Designing a minibinder against a surface-adhesin protein E-like domain

The site posed a problem of mixed chemistry. Its strands offered methionines and aromatic rings, the neighboring loops were rich in acidic side chains, and a helix placed tyrosine and arginine along one border. A binder had to cover the greasy surface while accommodating the polar groups around it.

The target was a surface-adhesin protein E-like domain-containing protein from a Betaproteobacteria bacterium, with this sequence: MKKLCALALLLTVHGAQADWVALAEQNGATFYIDLQTVTGSGELRQVWEMMDMPQPDAEGVRSVRFQMEYDCKGKRSRGLEMLAFADSMSAGKELARLGEDPEGWEDIESGSLYDKRLRAACGK

The starting design was a helical minibinder of 68 residues: MNISQREFRAILLGVVDGREGELTSEYFRKYRDEFRELAEEYRELIRQGLMPRVATDLLYIRFLLRHA

All structures and binding outcomes here were computed, and none was measured. Each mutant was made from the best design so far, called the incumbent, and compared with it. Mutations always refer to the binder.

1. Per the model, arginine 9 to glutamate probably lowered affinity for the target, and by a large margin. In the first helix, Arg9 had formed a salt bridge with target Asp101 and rested against Glu103. Glutamate put a negative charge near Asp101, and the salt bridge from binder Arg6 to target Glu103 also disappeared. Repulsion from this acidic loop was the likely cause.

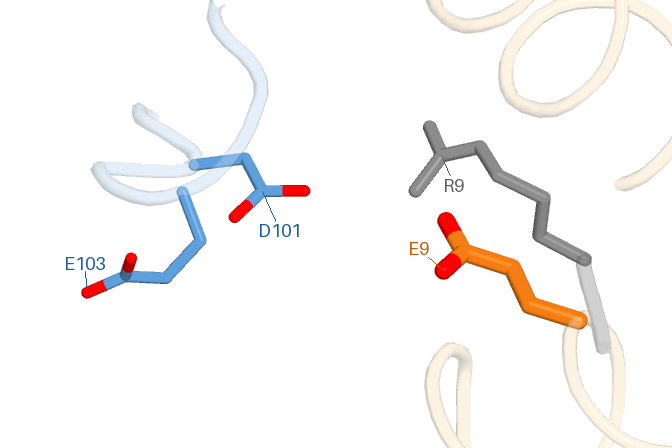
Arginine 9 to glutamate near target Asp101 and Glu103, with the old side chain gray, the new one orange and target residues blue, as in all close-ups. These views use one predicted model apiece and draw its polar contacts as dashes; the description keeps to bonds found in a majority of the models.

2. Leucine 65 to isoleucine was predicted to be unfavorable for binding. In the third helix, Leu65 had lain against target Glu59 and Leu95; isoleucine kept both and added Ala96. The contacts did not explain the loss, although a side chain that branches close to the backbone generally suits a helix less well.

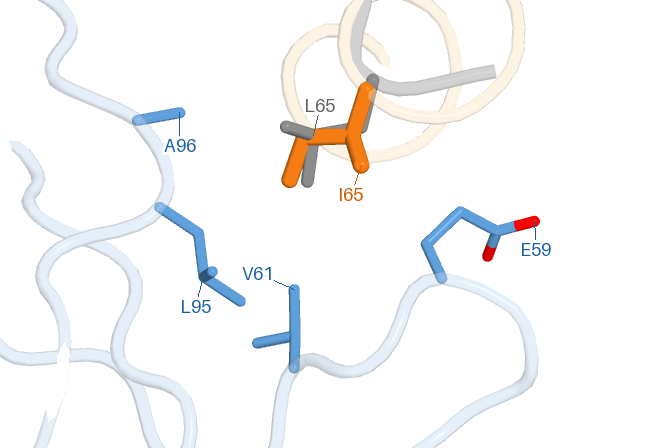
Leucine 65 to isoleucine, with target Glu59, Val61, Leu95 and Ala96.

3. Arginine 9 to tyrosine yielded a binder computed to be equivalent to the incumbent. Tyrosine kept the contact with target Glu103 but gave up the salt bridge to Asp101, while binder Arg53 gained a hydrogen bond to the Glu103 backbone. A positive charge thus seemed dispensable here, suggesting that glutamate had suffered mainly from its negative one. Arg9 stayed.

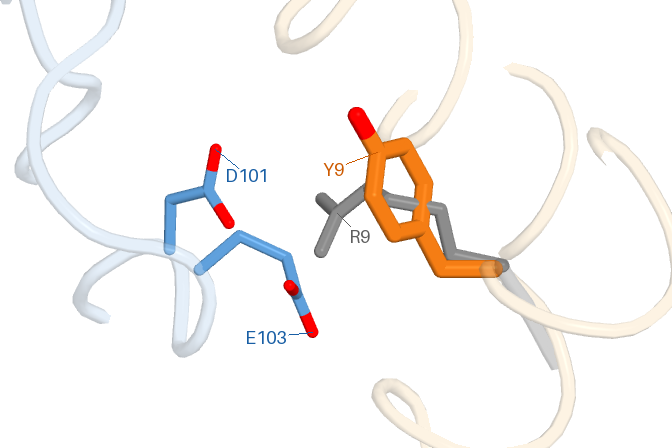
Arginine 9 to tyrosine, with target Asp101 and Glu103.

4. Next came methionine 51 to glutamate, which tended to worsen predicted binding severely. From the loop between the second and third helices, the methionine had contacted target Tyr70, Tyr114 and Arg117. Glutamate instead met Gln26 and Leu113 as the whole binder shifted, and binder Gly49 and Leu50 lost their holds on target Arg117 and Phe31, respectively. The aromatic patch probably could not accommodate a carboxylate, which is costly to strip of water.

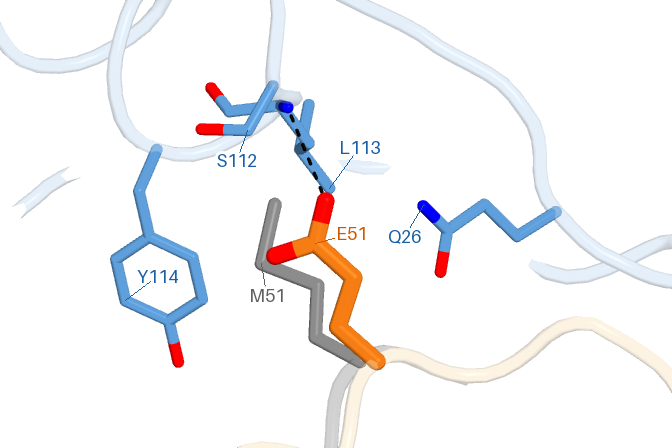
Methionine 51 to glutamate, with the old binder laid onto the new pose, beside target Gln26, Ser112, Leu113 and Tyr114.

5. According to the model, arginine 47 to lysine probably did not alter affinity. Near the end of the second helix, Arg47 had made backbone hydrogen bonds with target Gln26 and Asn27, whereas lysine only grazed Gln26. Those bonds apparently contributed little, and the incumbent stood.

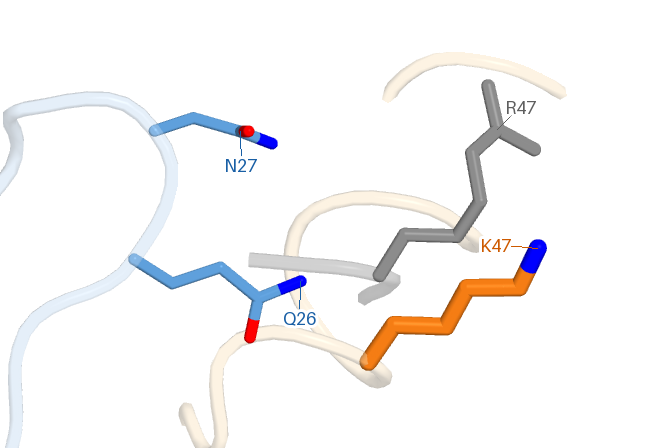
Arginine 47 to lysine, with target Gln26 and Asn27.

6. Glutamine 5 to tyrosine was computed to be strongly unfavorable for binding. Gln5, early in the first helix, had leaned on target Pro102; tyrosine made only a glancing contact with Asp101. A rigid ring may have fitted this loop less well than a flexible polar chain, though the contacts hardly accounted for so large a drop.

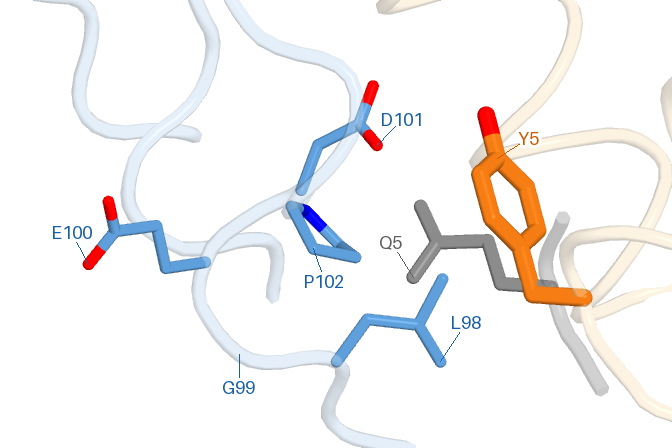
Glutamine 5 to tyrosine, with the target loop from Leu98 to Pro102.

7. Glutamine 5 to arginine yielded a binder predicted to hold the target more tightly. In place of the Pro102 contact, arginine lay along target Leu98 and hydrogen-bonded to the backbone of Gly99. Its length and positively charged, hydrogen-donating tip plausibly suited the acidic loop. Elsewhere, binder Met51 traded target Tyr70 for Glu106 and Ile108, and binder Glu44 gained a hydrogen bond to target Asn27. This mutant became the incumbent.

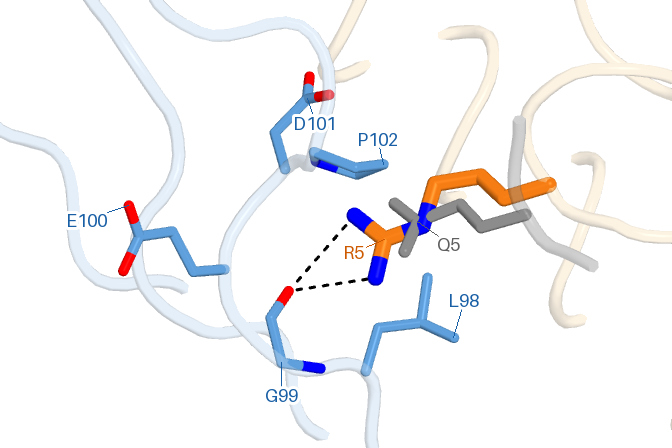
Glutamine 5 to arginine, with the target loop from Leu98 to Pro102.

8. Then came leucine 45 to glycine, which tended to leave modelled binding alone. Leu45, in the second helix, had touched the target's Met51, and glycine made no lasting contact. Since removing the entire side chain made little difference, that contact was probably peripheral. The mutation was not retained.

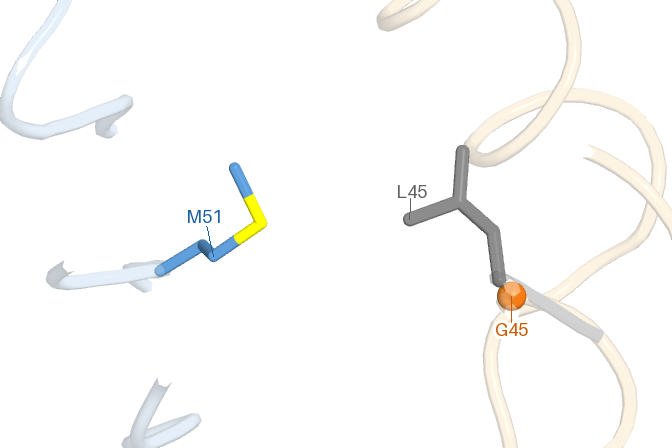
Leucine 45 to glycine, with target Met51.

9. By the model's estimate, arginine 47 to glutamate probably left affinity unchanged. In this incumbent Arg47 only brushed target Gln26 and Leu113, and glutamate did the same, while binder Glu44 lost its hydrogen bond to target Asn27. Unlike position 9, this position tolerated charge reversal, presumably because it faced no comparable cluster of acids. Arg47 remained.

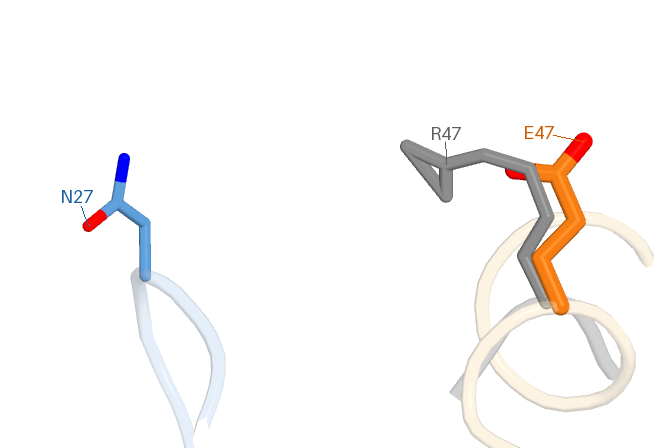
Arginine 47 to glutamate, with target Asn27.

10. Arginine 5 to histidine was predicted to be highly unfavorable for binding. Histidine scarcely reached target Leu98 and lost the hydrogen bond to the Gly99 backbone, and binder Arg9 lost a salt bridge to target Glu103. Shorter than arginine and mostly uncharged, histidine seemed, like tyrosine, to present a ring where a flexible chain fitted better.

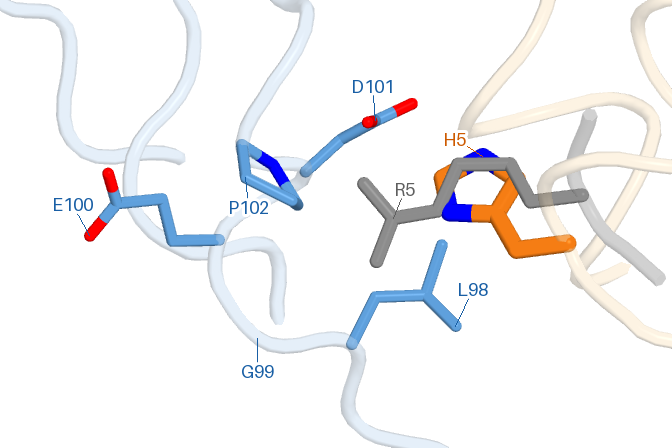
Arginine 5 to histidine, with the target loop from Leu98 to Pro102.

11. Methionine 51 to leucine gave a binder whose predicted affinity matched the incumbent's. The methionine had been touching target Glu106, Ile108 and Tyr114, of which leucine kept only Tyr114. Nonpolar contact with that ring appeared sufficient, but the mutation was not carried forward.

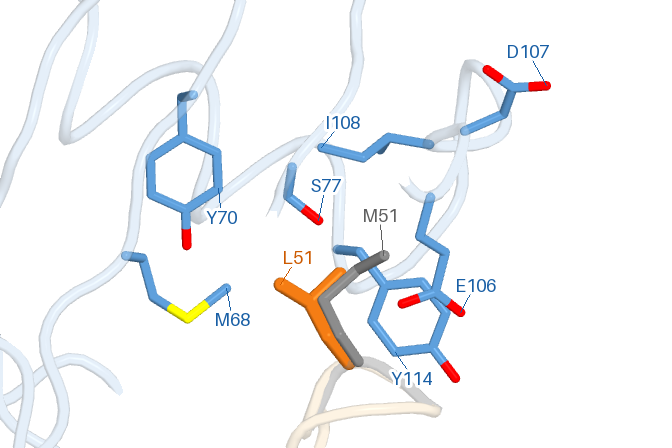
Methionine 51 to leucine, with target Met68, Tyr70, Ser77, Glu106, Asp107, Ile108 and Tyr114.

12. The next mutation, valine 54 to glutamine, tended to improve computed binding. Near the start of the third helix, Val54 had sat against target Phe66 and Met68. Glutamine preserved those contacts, reached Met82 and hydrogen-bonded to Arg117. Its methylenes probably served the greasy strand surface while its amide found a polar partner at the border. Binder Arg47 and Gln48 also gained hydrogen bonds around target Gln26 and Asn27. This mutant, carrying Arg5 and Gln54, became the incumbent.

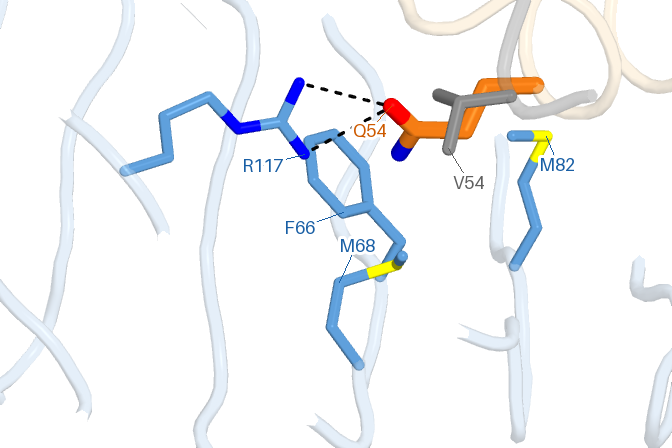
Valine 54 to glutamine, with target Phe66, Met68, Met82 and Arg117.

13. In the model, glutamine 48 to arginine probably made no difference to affinity. At the end of the second helix, Gln48 had hydrogen-bonded to the backbone of target Asn27 and lain against Asn27 and Ala29. Arginine reproduced all of this, and its charge found no new partner, which may explain the tie. Gln48 was kept.

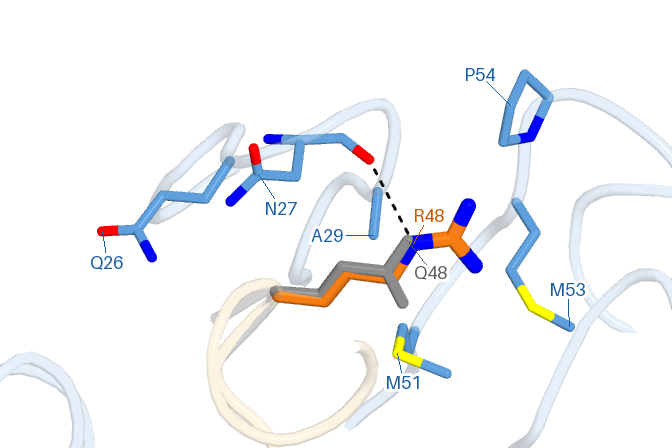
Glutamine 48 to arginine, with target Gln26, Asn27, Ala29, Met51, Met53 and Pro54.

14. Arginine 66 to asparagine was neutral for predicted binding. At the far end of the third helix, asparagine still touched target Glu59 but could not keep arginine's salt bridge to it. Binder Arg62 formed one with Glu59 instead, perhaps compensating. The incumbent was unchanged.

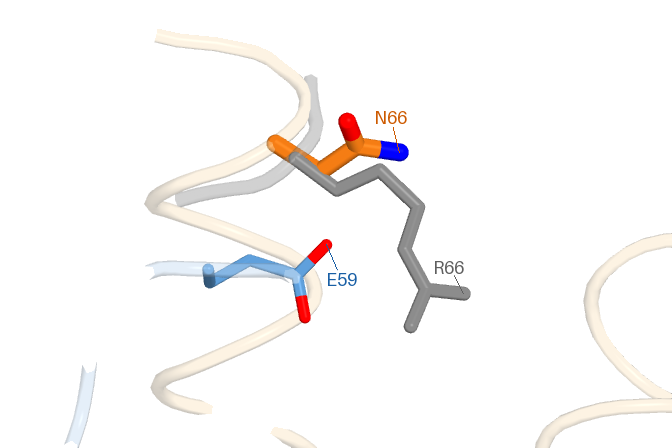
Arginine 66 to asparagine, with target Glu59.

15. Glutamine 48 to serine produced a binder expected to perform like the incumbent. Serine lost the packing against target Asn27 and Ala29 but still hydrogen-bonded to Asn27, as binder Glu44 now did too. This edge seemed to accept polar side chains of quite different lengths, and Gln48 again stayed.

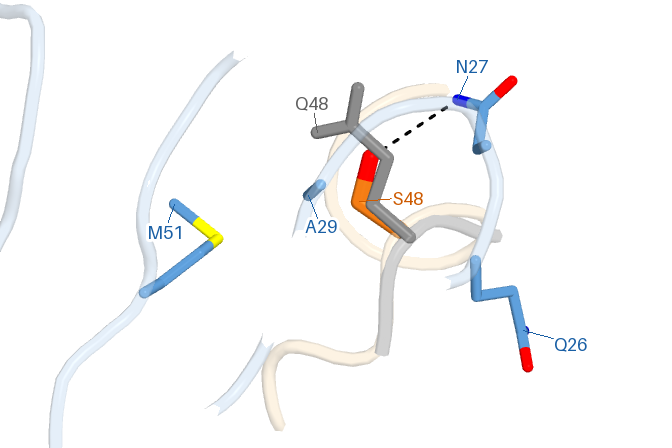
Glutamine 48 to serine, with target Gln26, Asn27, Ala29 and Met51.

16. Then came leucine 65 to tyrosine, which tended to worsen modelled binding. Tyrosine retained the contact with target Leu95 but lost Glu59. Farther away, binder Arg5 and Arg53 gained salt bridges to target Asp101, while binder Arg9 lost its bridge to Glu103. Taken with isoleucine, the result suggested that leucine's particular shape mattered, and Leu65 remained.

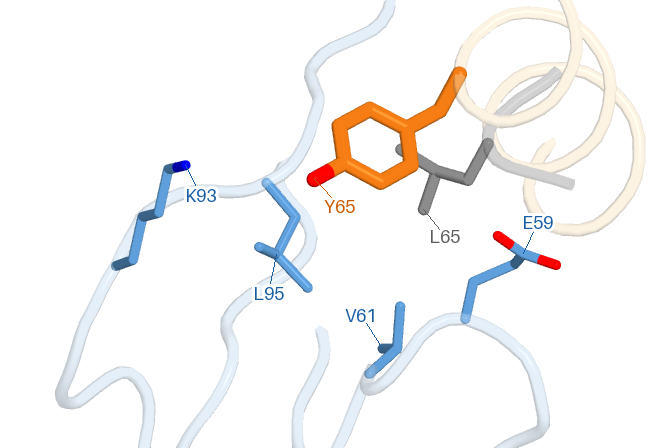
Leucine 65 to tyrosine, with target Glu59, Val61, Lys93 and Leu95.

17. Per the model, methionine 51 to proline probably did not change affinity. The methionine had spanned target Met68, Tyr70, Ser77 and Tyr114, whereas proline touched only Tyr114. Binder Arg53 lost hydrogen bonds to target Glu103, Trp105 and Glu106 but gained a salt bridge to Asp101. As with leucine, a nonpolar residue against Tyr114 seemed enough, and the incumbent stood.

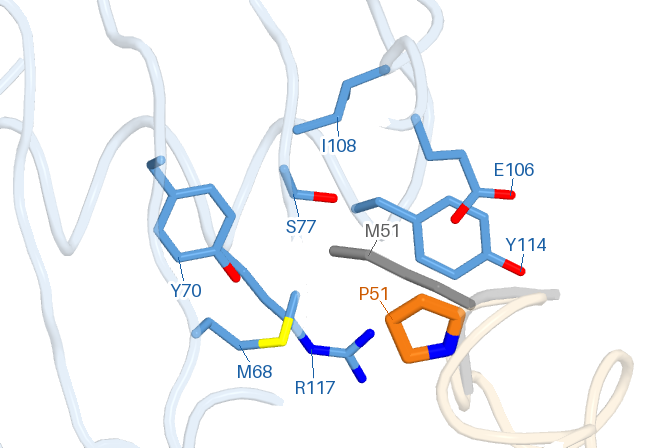
Methionine 51 to proline, with target Met68, Tyr70, Ser77, Glu106, Ile108, Tyr114 and Arg117.

The best design overall was the twelfth mutant, which combined glutamine 5 to arginine with valine 54 to glutamine. It was predicted to bind far better than the starting design, and its interface was modelled with confidence.

Its sequence was: MNISRREFRAILLGVVDGREGELTSEYFRKYRDEFRELAEEYRELIRQGLMPRQATDLLYIRFLLRHA

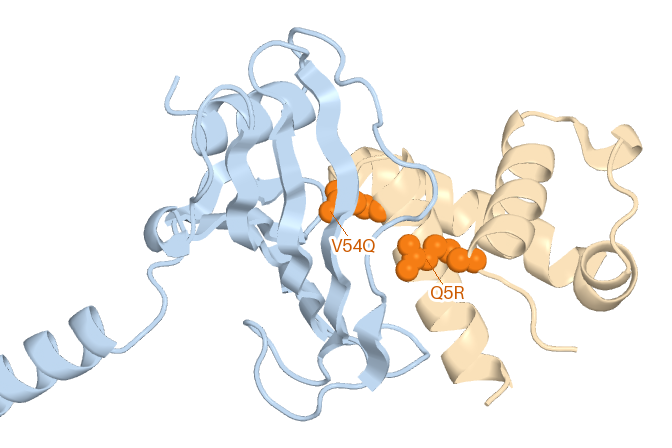
The final complex, with the target pale blue, the binder pale orange and the side chains that differ from the start as orange spheres.

Along the target's acidic loop, the predictions favored arginine at binder position 5, where it finally lay against Leu98 and Pro102 and hydrogen-bonded to the backbone of Gly99 and Glu100. Position 9 accepted arginine or tyrosine. In the center, they favored glutamine at 54, covering target Phe66, Met68 and Met82 while reaching Arg117, and a nonpolar residue at 51 against target Tyr114. At the far end they favored leucine at 65, against target Glu59 and Leu95.

Other binder residues supported the modelled interface but were never mutated, so their preferences remained unknown. Leu50 covered target Phe31 and Met51, Arg53 engaged the target loop from Glu103 to Glu106, and Ile61 rested on target Met82, Ala84, Ala96 and Leu98. Binder positions 45, 47, 48 and 66 tolerated the substitutions tried. The predictions argued against glutamate at 9 or 51, tyrosine or histidine at 5, and isoleucine or tyrosine at 65.